Client: The target is an SRPBCC family protein from Kocuria: MDMTVTRTGPARPADVWAHYEQLDLWSTWAPHLTRVRSDVRTLRPGAEGTVTAVGLIPVPFWVLTVQPSLWRWSWRVRLGPVALLLEHDVAPAAGGGCRAGITVHGPAPVLLAYRPLMSWALRRLVRVTTPG

My starting binder is a nanobody, numbered sequentially along its chain: QVQLQESGGGLVQAGGSLRLSCAASGSISSIDFAGWYRQAPGKEREFVAAITSGGYAIYADSVKGRFTISRDNAKNTVYLQMNSLKPEDTAVYYCAVDLLGSLRVSYWGQGTQVTVSS

Computed backbone of the complex, before any changes:
Amino acid sequence: MDMTVTRTGPARPADVWAHYEQLDLWSTWAPHLTRVRSDVRTLRPGAEGTVTAVGLIPVPFWVLTVQPSLWRWSWRVRLGPVALLLEHDVAPAAGGGCRAGITVHGPAPVLLAYRPLMSWALRRLVRVTTPG
Amino acid sequence: QVQLQESGGGLVQAGGSLRLSCAASGSISSIDFAGWYRQAPGKEREFVAAITSGGYAIYADSVKGRFTISRDNAKNTVYLQMNSLKPEDTAVYYCAVDLLGSLRVSYWGQGTQVTVSS
Repeated sequence: MDMTVTRTGPARPADVWAHYEQLDLWSTWAPHLTRVRSDVRTLRPGAEGTVTAVGLIPVPFWVLTVQPSLWRWSWRVRLGPVALLLEHDVAPAAGGGCRAGITVHGPAPVLLAYRPLMSWALRRLVRVTTPG
Repeated sequence: QVQLQESGGGLVQAGGSLRLSCAASGSISSIDFAGWYRQAPGKEREFVAAITSGGYAIYADSVKGRFTISRDNAKNTVYLQMNSLKPEDTAVYYCAVDLLGSLRVSYWGQGTQVTVSS
């Protein structure tokens, strides 16, 4: 199953991208992700690590594509026996601000259960400010 | 101990084809997720293609329509068919896999050279 979630908001597209690119910033807009450990601090193809979900669940990840000039990137996360492929995109919105999207490939029950958390994280992401 | 055996690289003229293979051995676990990355001298490593256990494939824009990733679960092997090769495809190609039940996030091959002459 493939599922797409999008949100628009007032953040500048470049600031949204910076919040994807800097792994240390993930917990500031995705509050269900409480810790990120990685072999890199900046998003790169082939980077790997672990995010901790809801303070308890380790979720290994593996970065696939990173296209900074297009504001697109993709990665794989593993939740026990389940793997999700996530593709992220950022674009300017008509009338100002940004549009951020996530397309996820995975088992339908997992995607439907995860959809509210993705929507919540995206609503926060499209309101971010310039990293300080 | 898990080992990845990469093969199929070499020298080819532009417009030609190569098929890369990546076989996992020394493990009782199946390949869960596999991918190919490449790195040319003086450049950052870039993603080429990946495939899930169910056969869902994803490609970098630069190779879509020319490269096909596939897998043979019985042989615990992943393939990259590279058609319509261009000089800019010249790089060392690395296989990377995630094995079910593994203690590591990924295992990486040592790389195989692909050289495309004009």

What is the site like?

Consultant: It is mostly a face of beta strands, where the target's hydrophobic W62, L64 and L85 lie alongside the positively charged R76 and R78. All structures and outcomes here are computed, with no affinity measurements behind them.

Client: Would Y56F+I58Y, in CDR2, likely compromise the binder's hold?

Consultant: Unlikely; the hold is predicted to tighten. The binder's I58 only grazes the target's L64, whereas Y58 lies against L64, S74, L85 and E87 and hydrogen-bonds to S74. F56 keeps the target's H105 but gives up L85. The broad ring and hydroxyl of Y58 plausibly help, though the substitutions come together. This candidate becomes the parent, the design we build on.

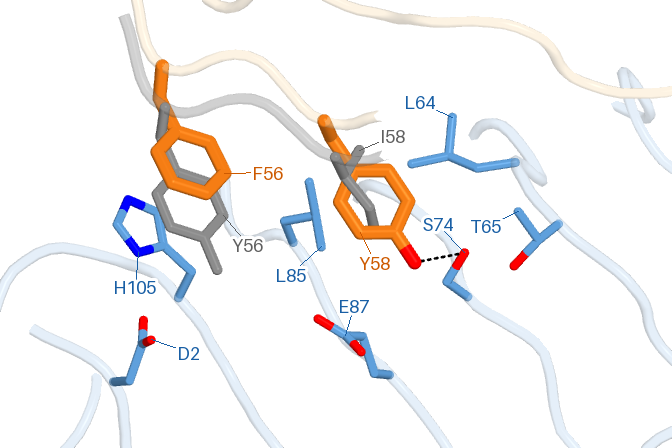
I58Y and Y56F near target L64, S74, L85 and H105, with old side chains gray, new ones orange and target residues blue. Here and below, any dashes link polar atoms that lie close in one sampled model; some don't hold up in repeat predictions, and the text doesn't count them.

Client: Would L100K+S102L+L103R+V105I, in CDR3, bind better or worse than the parent?

Consultant: Better, by prediction. Position 105 shifts from the target's E48 and W62 to P60. K100 has no steady contact, and L102 and R103 only brush the target's R78, while the binder's D32 loses a salt bridge to it. These contacts don't explain the gain. All four substitutions carry forward.

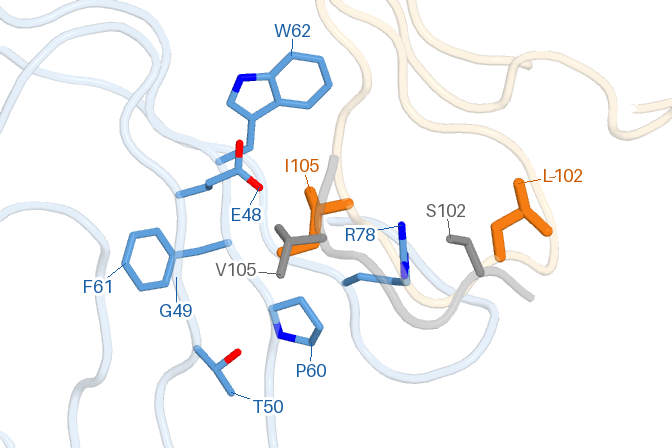
V105I and S102L with target E48, P60, W62 and R78.

Client: Does L102M, in the same loop, enhance binding?

Consultant: Yes, predicted binding improves. Methionine, like leucine, hardly reaches the target's R78, but the binder's I105 gains contact with G49. The more flexible side chain may help the loop settle. M102 stays.

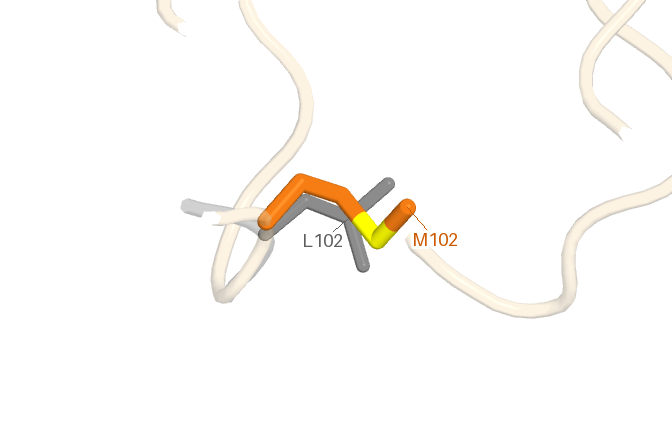
L102M, with no target residue close enough to be drawn.

Client: Could you check whether Y58W gives the target a stronger partner?

Consultant: No, a much weaker one is predicted. W58 keeps the target's L85 but loses L64, S74 and E87, along with the hydrogen bond. The bulkier ring, lacking a hydroxyl, apparently fits this patch poorly. We keep Y58.

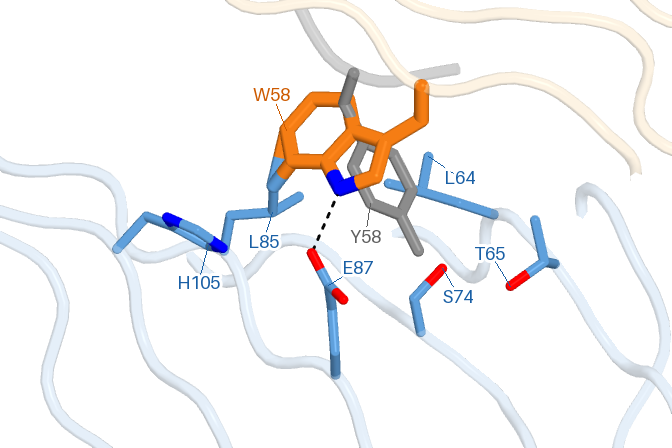
Y58W with target L64, S74, L85 and E87.

Client: Would D32Y, in CDR1, likely compromise the hold?

Consultant: Yes, severely, according to the prediction. The binder's D32 forms a salt bridge with the target's R76, which a neutral tyrosine cannot do. The candidate cannot be placed reliably on the target, so its contacts are unknown; lost charge and added bulk are both possible causes. D32 remains.

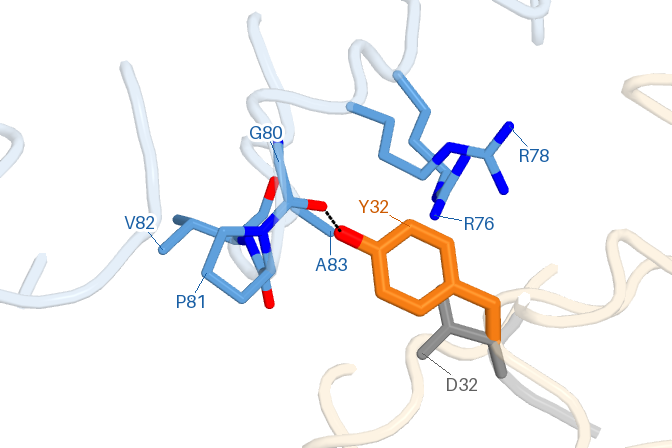
D32Y with target R76, R78 and their neighbours.

Client: Would F33L+F56Y, in CDR1 and CDR2, bind better or worse?

Consultant: Worse, in the model. L33 meets the same target residues as F33, namely W62, L64 and R76, though with a smaller side chain. Y56 loses H105, and the binder's Y58 loses L64 and its hydrogen bond to S74. Either substitution could be disturbing the fit, and neither is kept.

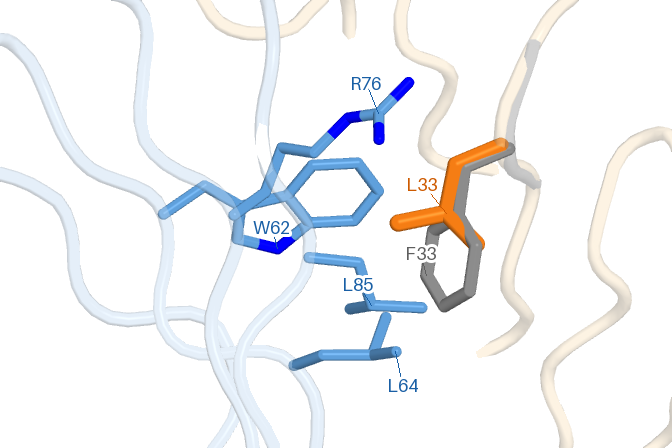
F33L with target W62, L64 and R76, the old binder laid onto the new pose.

Client: Does G35A+D98E, in CDR1 and CDR3, enhance binding?

Consultant: Yes, it is expected to. Glycine makes no steady contact, while the methyl of A35 meets the target's W62. E98 leaves W62 but keeps the salt bridges to R76 and R78. Elsewhere in the binder, D32 regains R78 and I105 reaches W62, while Y37 loses its contact and hydrogen bond with that tryptophan. Snugger packing around W62 or better charge pairing could be responsible. This is the new parent.

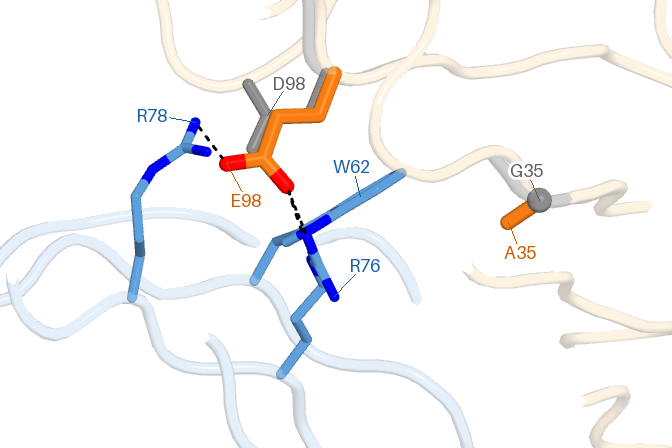
D98E and G35A with target W62, R76 and R78.

Client: Does D32M+F56I give the target a stronger partner?

Consultant: No, a far weaker one, as computed. Uncharged M32 forfeits the salt bridges to the target's R76 and R78 and only skims R76. I56 loses H105, and the binder's Y58 slips off L64 and S74. With both regions disturbed, the blame cannot be divided. The parent stands.

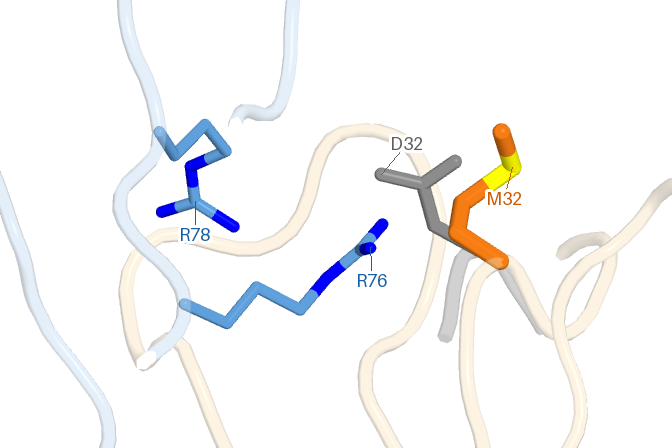
D32M with target R76 and R78.

Client: Would T52I+F56L, in CDR2, likely compromise the hold?

Consultant: Unlikely; the predicted hold stays about the same. T52 scarcely meets the target's R76, whereas I52 rests against R76 and L85 and makes a backbone hydrogen bond to R76. However, L56 loses H105, and the binder's I105 loses E48, G49 and P60. Gains and losses may cancel, and the parent is unchanged.

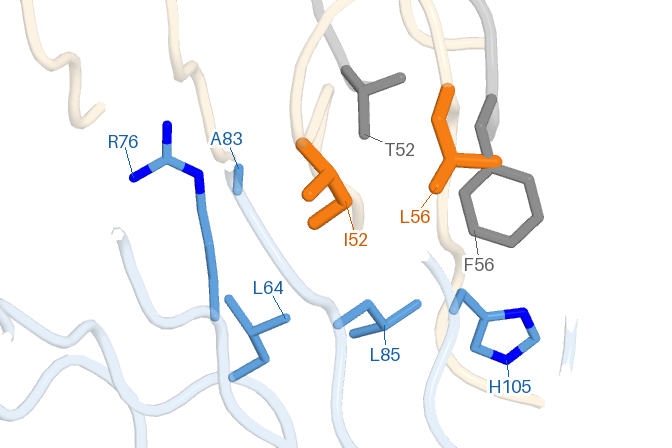
T52I and F56L with target R76, L85 and H105.

Client: Would F33W+Y58R bind better or worse than the parent?

Consultant: Far worse, by prediction, with no trustworthy binding arrangement. Tryptophan may crowd the place F33 occupies against the target's W62, L64 and R76. Arginine replaces the Y58 ring with a flexible, charged chain beside the hydrophobic L64 and L85. Either could do the damage, and both are dropped.

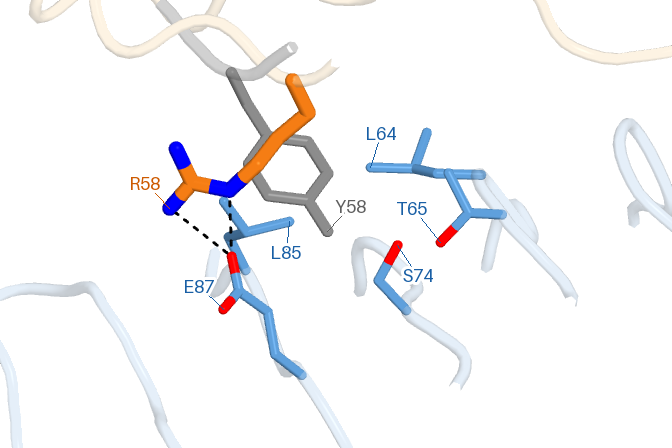
Y58R with target L64, S74, L85 and E87.

Client: Does F56Q+I105Y enhance binding?

Consultant: No, it sharply reduces predicted binding. The binder's I105 nestles against the target's E48, G49, P60 and W62, but Y105 only grazes E48, suggesting the ring is too large. Polar Q56 loses H105, and the binder's Y58 again leaves L64 and S74. The two effects cannot be separated, and we keep the parent.

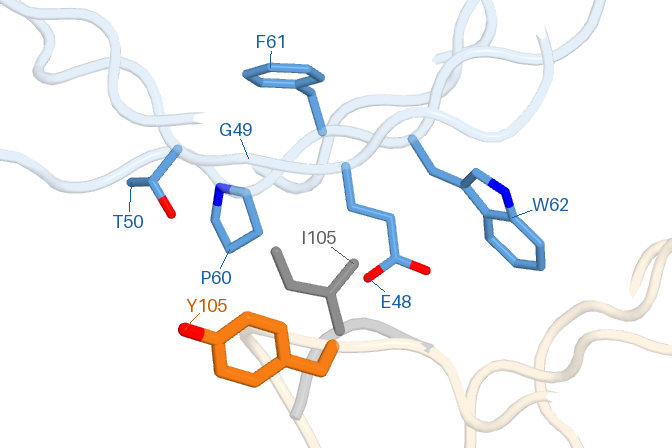
I105Y with target E48, G49, P60 and W62.

Client: Could you check whether D32K+E98Y makes a stronger partner?

Consultant: It makes a much weaker one in the model, which finds no dependable placement. Both original acids pair with the target's R76 and R78. This candidate removes them and adds a positive charge, which the arginines would probably repel. Both acids stay.

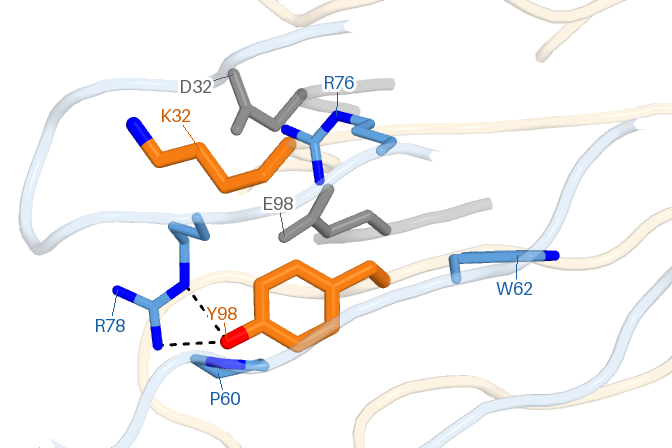
E98Y and D32K with target W62, R76 and R78.

Client: Would Y58I+E98D likely compromise the hold?

Consultant: Yes, the hold is predicted to loosen. I58 retains only the target's L85, losing the rest of the tyrosine's patch and its hydrogen bond. D98 still pairs with both arginines and adds W62, though the binder's D32 loses R78. The missing tyrosine seems the likelier cause, but it isn't isolated. Neither reversion is adopted.

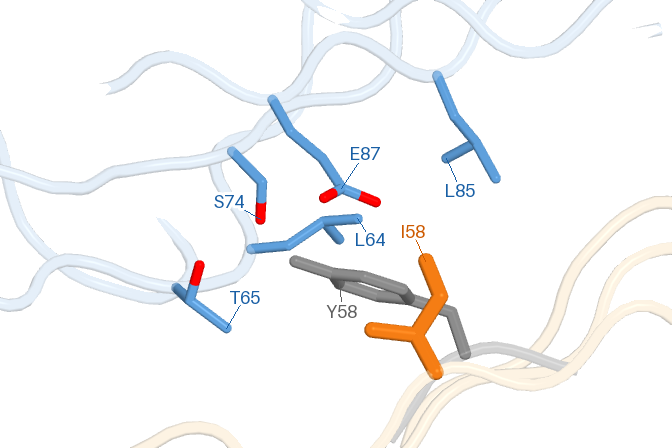
Y58I with target L64, S74, L85 and E87.

Client: Would F56R bind better or worse?

Consultant: Much worse, as modelled. R56 trades contact with the target's H105 for a salt bridge to D2. Meanwhile, the binder's D32 loses its bridge to R76, and Y58 loses L64 and the hydrogen bond to S74. The new charge pair seems to come at the cost of the surrounding fit. F56 stays.

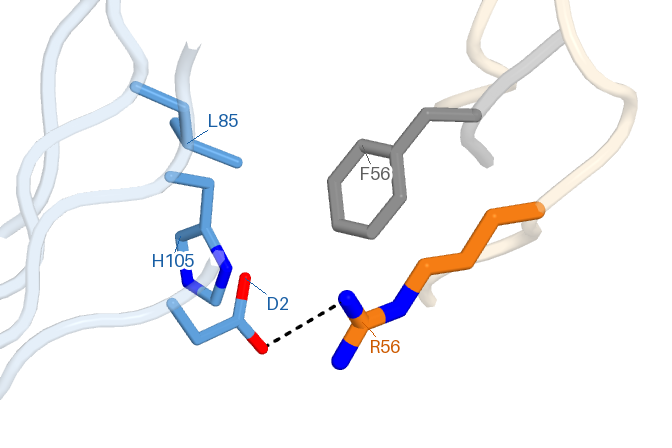
F56R with target D2, L85 and H105.

Client: Does E98D+M102S enhance binding?

Consultant: No, predicted binding is essentially unaltered. D98 keeps both salt bridges and touches the target's W62, while the binder's D32 loses R78. M102 has no steady contact in this parent, and S102 merely brushes R78. Either acid therefore seems workable at 98, hinting that A35 contributes to the earlier gain. The parent is retained.

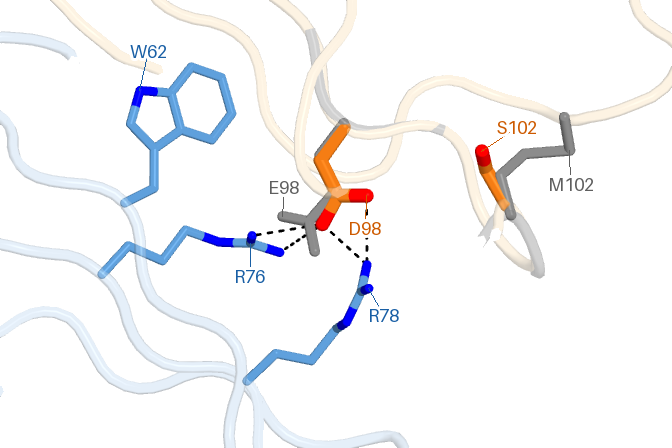
E98D and M102S with target W62, R76 and R78.

Client: Which design is best overall?

Consultant: The one carrying G35A+Y56F+I58Y+D98E+L100K+S102M+L103R+V105I. It is predicted to bind far better than the start, with a confidently modelled interface.

Its sequence is: QVQLQESGGGLVQAGGSLRLSCAASGSISSIDFAAWYRQAPGKEREFVAAITSGGFAYYADSVKGRFTISRDNAKNTVYLQMNSLKPEDTAVYYCAVELKGMRRISYWGQGTQVTVSS

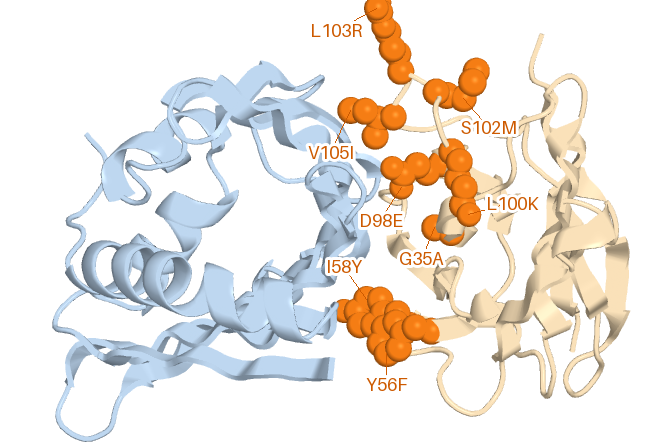
The final complex, with the target pale blue, the binder pale orange and side chains that differ from the start as orange spheres.

Client: So what does this target want from a binder?

Consultant: The predictions favor acids facing the target's R76 and R78: aspartate at binder position 32, and glutamate or aspartate at 98. Around the target's W62, they favor the binder's F33, a small A35 and an aliphatic I105, supported by A96 and S106. The binder's Y37, F47 and W108 add framework contacts throughout the site's P45, G46, L64 and T65 region.

In CDR2, they favor tyrosine at 58, spanning the target's L64 and L85 and hydrogen-bonding to S74, and phenylalanine at 56 against H105, although leucine is tolerated alongside I52.

The clearest things to avoid are tyrosine at 32, tryptophan at 58 and arginine at 56, each predicted to be very costly alone. Removing both acids, or placing larger rings at 33 or 105, also looks unfavorable, though that evidence comes only from combined substitutions.